The target is a homeobox-leucine zipper protein from malvids.

Target sequence: MEKKKRLTSEQLDSLESSFQEEIKLDPDRKMKLARELGLQPRQVAVWFQNRRARWKAKQLERLYDSLKLEFDAVSREKQKLQDEVS

Starting nanobody, numbered sequentially along the chain: QVQLQESGGGLVQAGGSLRLSCTASGRTDNINLMGWFRQAPGKDREFVAAISGSGRSTDNAGSVKGRFTISRDNAKNTVYLQMNSLKPEDTAVYYCAAEVPRGSGGYDYDYYWGQGTQVTVSS

Every structure and effect on binding described here is computed, not measured.

## Design 1: S54→N and E99→Y

The binder's S54, in CDR2, hydrogen-bonds to the backbone of target E21, while E99, in CDR3, forms a salt bridge with target R51 and rests against W55. With S54→N and E99→Y in place, predicted engagement is worse than for the starting design, which remains the running best. No reliable binding pose emerges. Losing the salt bridge may contribute, but neither mutation is tested alone.

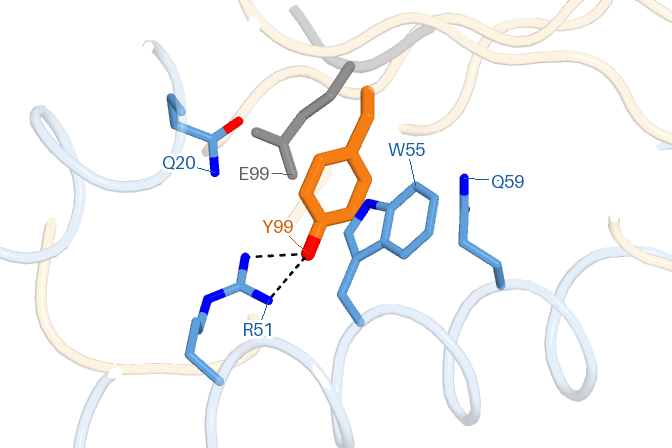
E99→Y near target R51 and W55, with the old side chain gray, the new one orange and target residues blue. In every panel, a dashed line is a polar contact in that particular model; the description keeps to bonds found in a majority of the models.

## Design 2: G35→Y

G35, in CDR1, only grazes target W55. G35→Y is predicted to make the binder less potent than the running best. The nanobody cannot be placed confidently, perhaps because a ring has no room beside the tryptophan.

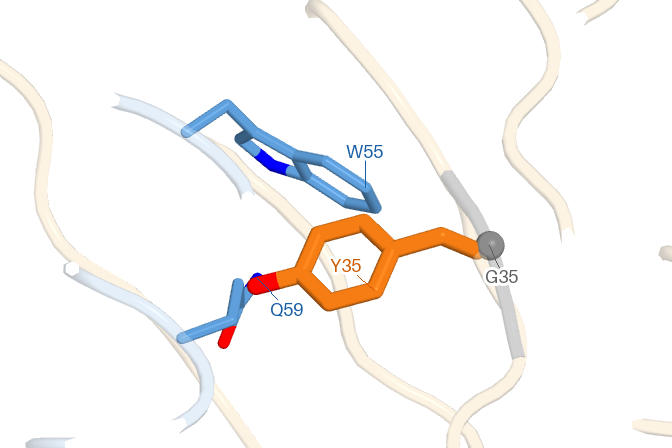
G35→Y overlaid on the earlier pose, beside target W55 and Q59.

## Design 3: G35→V and G53→A

G35 lies at the edge of target W55, and G53, in CDR2, brushes target Q20. For G35→V with G53→A, the model expects binding to fall. The pose is uncertain, and either added side chain could be crowding its surroundings.

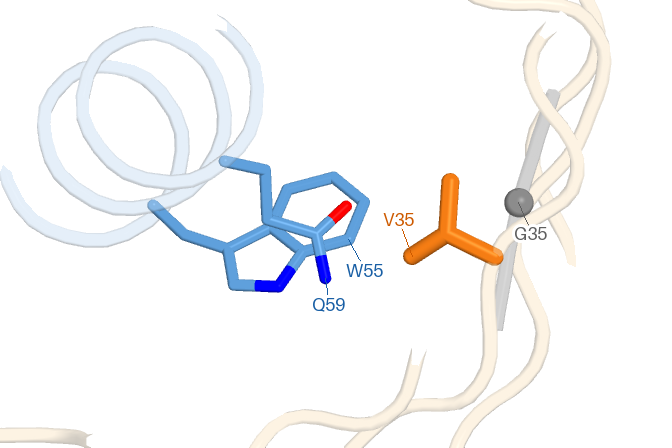
G35→V beside target W55 and Q59.

## Design 4: G53→A

Here only G53, with its faint contact to target Q20, changes. In the G53→A variant, the modelled interaction is strengthened, and this becomes the running best. A53 packs against Q20 and shares a backbone hydrogen bond with it, while framework Y95 gains contact with target L67. The methyl probably adds packing and steadies the loop. This also points to valine as the liability in design 3.

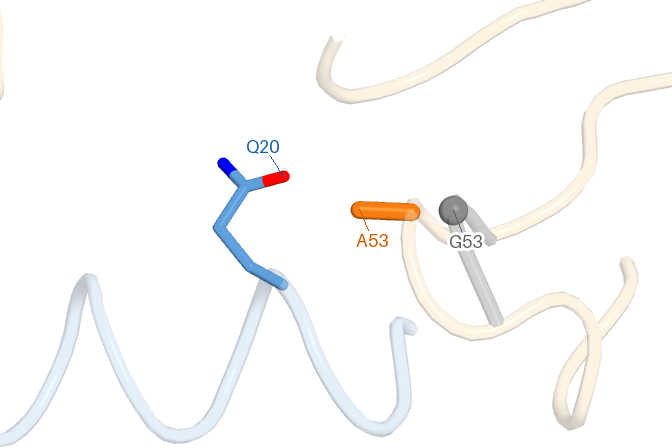
G53→A beside target Q20.

## Design 5: L33→Y

L33, in CDR1, sits against a hydrophobic patch of target F19, I23 and W55. With L33→Y in place, predicted engagement is far worse than for the running best. No dependable pose is found, suggesting that tyrosine is too bulky or polar for the patch.

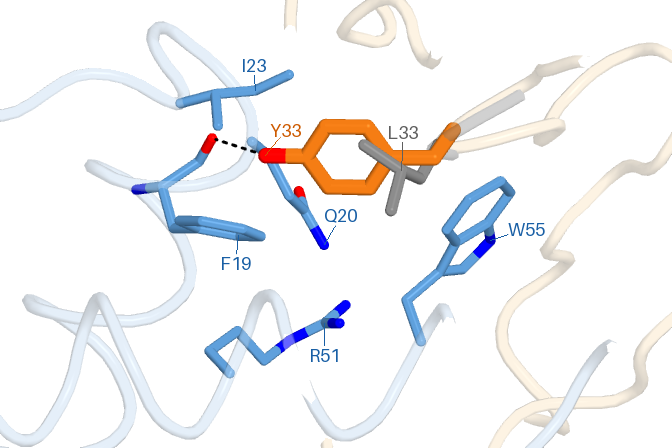
L33→Y among target F19, I23 and W55.

## Design 6: Y111→T

Y111, in CDR3, lies across target W55, K58 and Q59. Y111→T is expected to render the binder less potent. Threonine touches and hydrogen-bonds to K58 alone, and framework R45 shifts from target L63 and Y64 toward Q59 and the like-charged R62. The new hydrogen bond apparently cannot replace the ring's broad coverage.

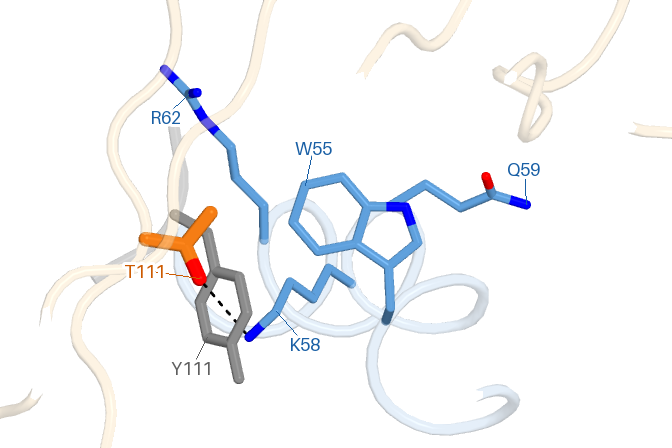
Y111→T beside target W55, K58, Q59 and R62.

## Design 7: L33→I

The binder's L33 contacts target F19, I23 and W55. For L33→I, the model expects binding to rise, and the mutation joins A53 in the running best. Isoleucine keeps the same partners. Elsewhere, binder R45 gains target L60 and binder N32 loses Q20, among other shifts. The branched shape may fit more snugly, though the contacts do not clearly explain the gain.

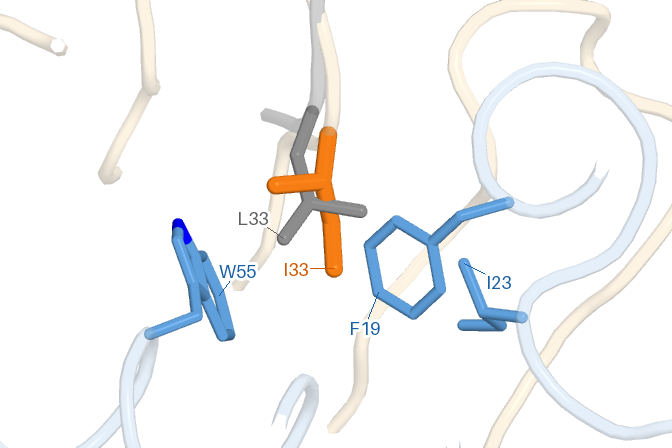
L33→I among target F19, I23 and W55.

## Design 8: Y107→E

Y107, in CDR3, leans on target L12, D13 and E16 and hydrogen-bonds to D13. In the Y107→E variant, the predicted interaction is roughly preserved, and the mutation is not kept. Glutamate gives up those contacts and merely skims target R54, so the tyrosine seems to contribute less than its contacts suggest.

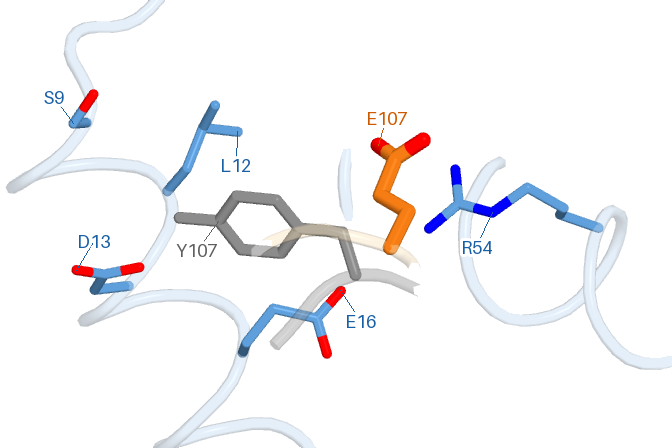
Y107→E with target L12, D13, E16 and R54.

## Design 9: I33→K and A50→M

I33 covers target F19, I23 and W55, and A50, in CDR2, also meets W55. With I33→K and A50→M in place, modelled engagement is far worse than for the running best. The model settles on no clear pose. A charge in the hydrophobic patch, crowding by methionine, or both could be responsible.

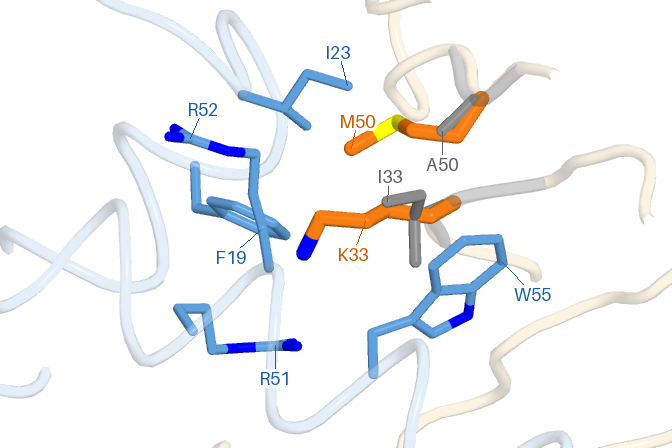
I33→K and A50→M overlaid on the earlier pose, near target F19, I23 and W55.

## Design 10: D59→G

D59, in CDR2, forms salt bridges with target K24, R52 and K56. D59→G is predicted to leave the binder far less potent. Its placement becomes unreliable, probably because nothing now balances this cluster of positive charges.

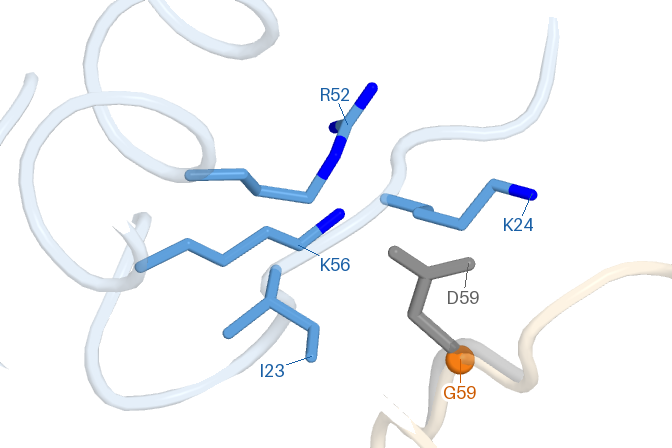
D59→G overlaid on the earlier pose, near target K24, R52 and K56.

## Design 11: G35→A and Y111→F

G35 scarcely reaches target W55, while Y111 spans target W55, K58, Q59 and R62. For G35→A with Y111→F, the model expects binding to fall sharply. No trustworthy pose results. Every replacement of G35 so far accompanies a loss, which casts suspicion on alanine, but removing the tyrosine hydroxyl may also matter.

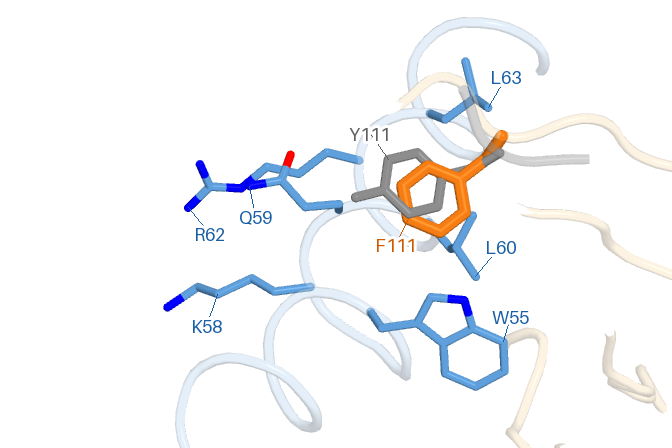
Y111→F beside target W55, K58, Q59 and R62.

## Design 12: R56→I and A97→L

R56, in CDR2, makes a salt bridge with target E21, and A97, in CDR3, touches target Q59. In the variant with R56→I and A97→L, the computed interaction is greatly weakened. I56 hardly reaches E21, L97 presses on target W55 and K58, and binder D59 loses its bridge to K24. Lost charge pairing and extra bulk are both plausible causes.

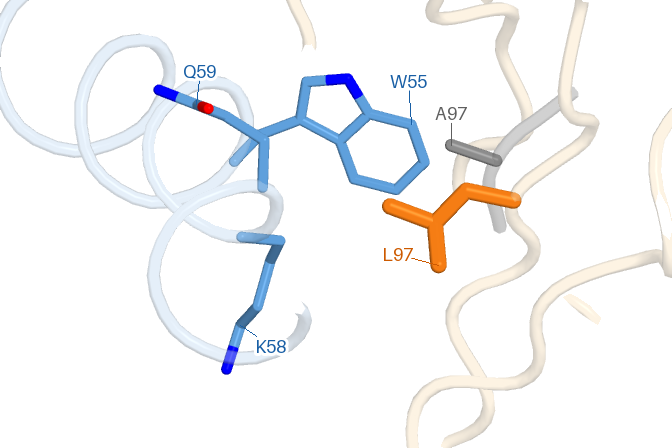
A97→L beside target W55, K58 and Q59.

## Design 13: G106→D and Y107→R

In CDR3, G106 has no stable target contact, while Y107 meets target L12, D13 and E16. With G106→D and Y107→R in place, predicted engagement improves, and both enter the running best. R107 packs against L12 and E16 and forms a salt bridge with D13, while D106 finds no lasting partner. A positive charge plausibly suits this acidic stretch of helix, although the two effects are not separated.

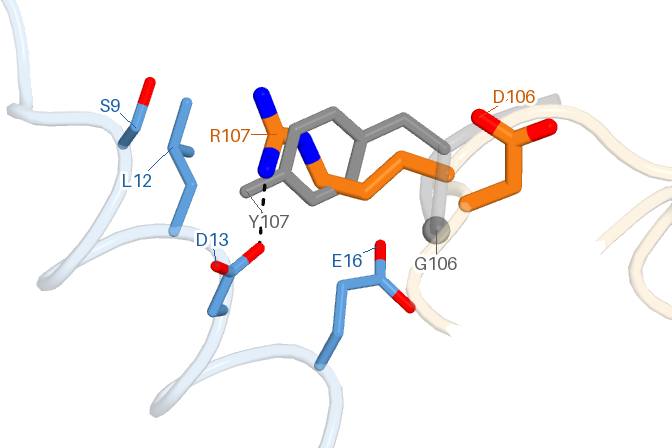
Y107→R and G106→D with target L12, D13 and E16.

## Design 14: E99→R and Y112→E

E99 pairs with target R51 and touches W55, while Y112, also in CDR3, grazes target Q59. E99→R with Y112→E is expected to make the binder far less potent. The pose is unresolved. Arginine would probably repel R51, consistent with the loss when E99 is replaced in design 1, but both designs carry a second mutation.

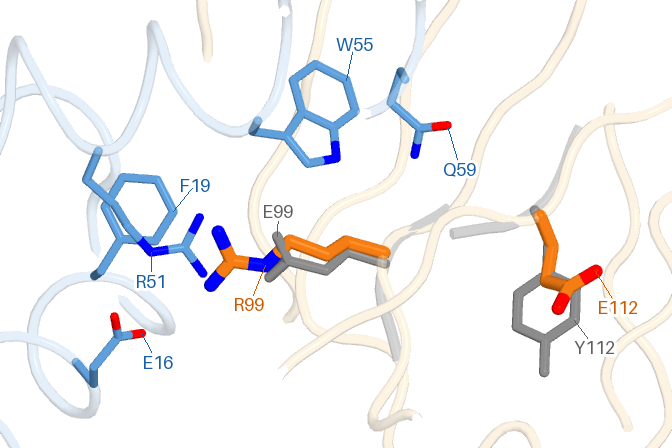
E99→R and Y112→E overlaid on the earlier pose, near target R51, W55 and Q59.

## Design 15: S52→I

S52, in CDR2, hydrogen-bonds to the backbone of target E21 and touches E22. For S52→I, the model expects binding to fall steeply. Isoleucine contacts target Q20, E21 and I23, but the serine's hydrogen bond disappears, binder A53 loses Q20, and binder I33 loses I23. The larger side chain seems to pry its neighbours off the target.

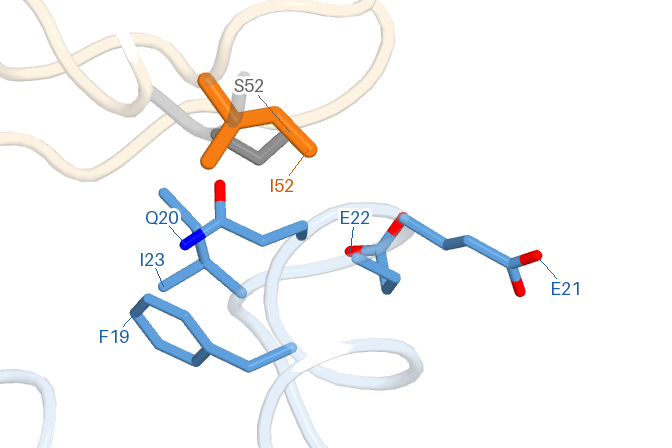
S52→I beside target Q20, E21, E22 and I23.

## Design 16: P101→R and S104→P

Neither P101 nor S104, both in CDR3, touches the target consistently. In the variant with P101→R and S104→P, the predicted interaction is strengthened, and both join the running best. R101 only brushes target Q20, P104 has no regular partner, and binder Y111 gains a backbone hydrogen bond to target R62. Direct contacts explain little here, though relocating a proline may favorably reshape the loop.

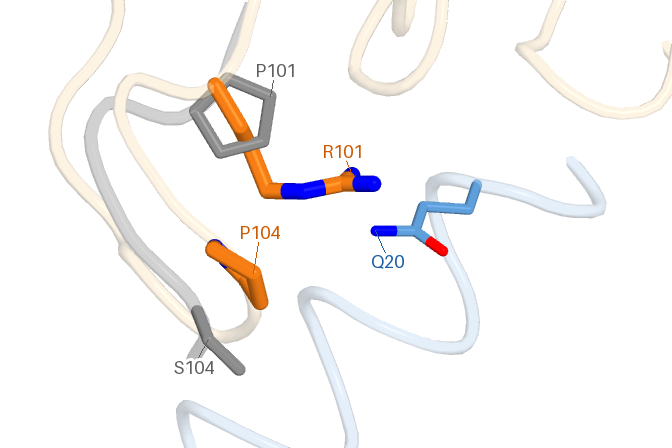
P101→R and S104→P with target Q20.

## Design 17: D106→S and D108→E

D106 and D108, in CDR3, both lack persistent target contacts. With D106→S and D108→E in place, modelled engagement about matches the running best, which stays unchanged. Neither new residue gains a steady contact. The acid at 106 appears dispensable, hinting that R107 matters more in design 13.

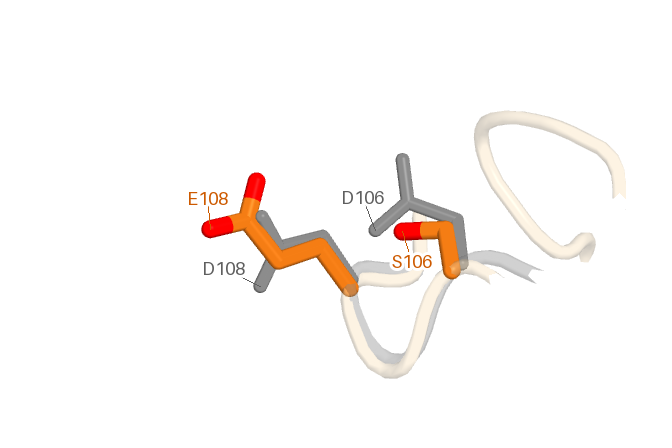
D106→S and D108→E, with no target residue close enough to draw.

## Design 18: D59→Y

The binder's D59 bridges to target K24, R52 and K56. D59→Y is predicted to render the binder far less potent, and it is not kept. No convincing pose remains. Since both tiny glycine and bulky tyrosine fare badly, the missing negative charge is the likeliest shared cause.

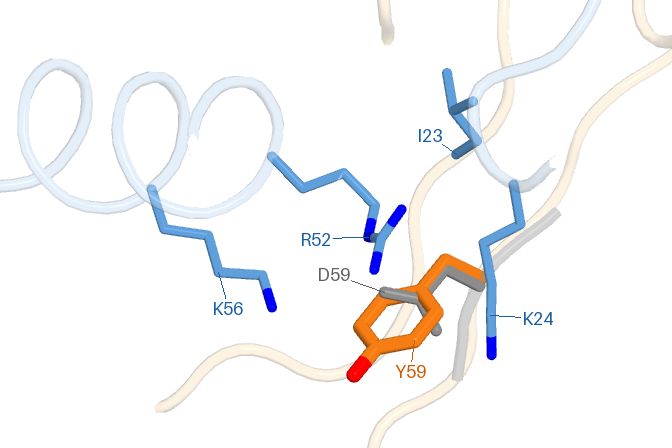
D59→Y overlaid on the earlier pose, near target K24, R52 and K56.

## The overall best and what the target wants

Design 16 is the overall best, carrying L33→I, G53→A, P101→R, S104→P, G106→D and Y107→R. It is predicted to bind far better than the start, with a confidently modelled interface.

Final sequence: QVQLQESGGGLVQAGGSLRLSCTASGRTDNINIMGWFRQAPGKDREFVAAISASGRSTDNAGSVKGRFTISRDNAKNTVYLQMNSLKPEDTAVYYCAAEVRRGPGDRDYDYYWGQGTQVTVSS

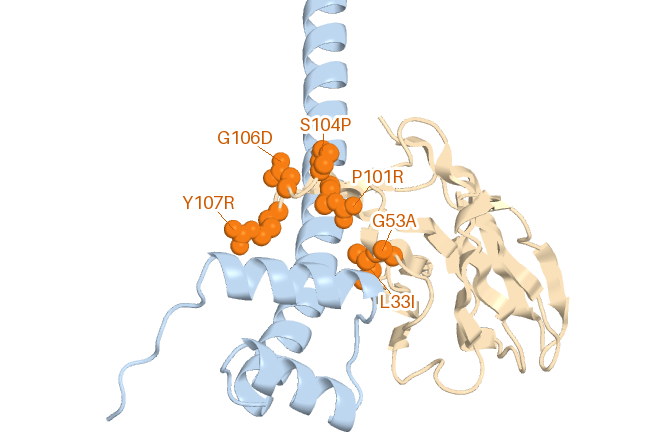
The final complex, with the target pale blue, the binder pale orange and side chains that differ from the start as orange spheres.

The predictions favor a close hydrophobic fit around target W55. On the binder, that means isoleucine at 33, a broad ring such as tyrosine at 111, and glycine at 35. Alanines at 50 and 97 are the safer choice, though larger residues appear only in paired mutations. Framework F37, F47 and W113 add packing along the target helix but are untested.

Around this core, the predictions favor complementary charges. The clearest case is binder D59 against target K24, R52 and K56. Paired mutations also support an acid at 99 facing target R51, and arginines at 56 and 107 facing target E21 and D13. In CDR2, serine at 52 and alanine at 53 suit close hydrogen bonding to the backbone of target E21 and Q20.

Binder positions 101, 104, 106 and 108 appear open to variation. The changes to avoid, by these predictions, are added bulk beside target W55, a large or charged residue at 33, a bulky one at 52, and above all removal of the acid at 59.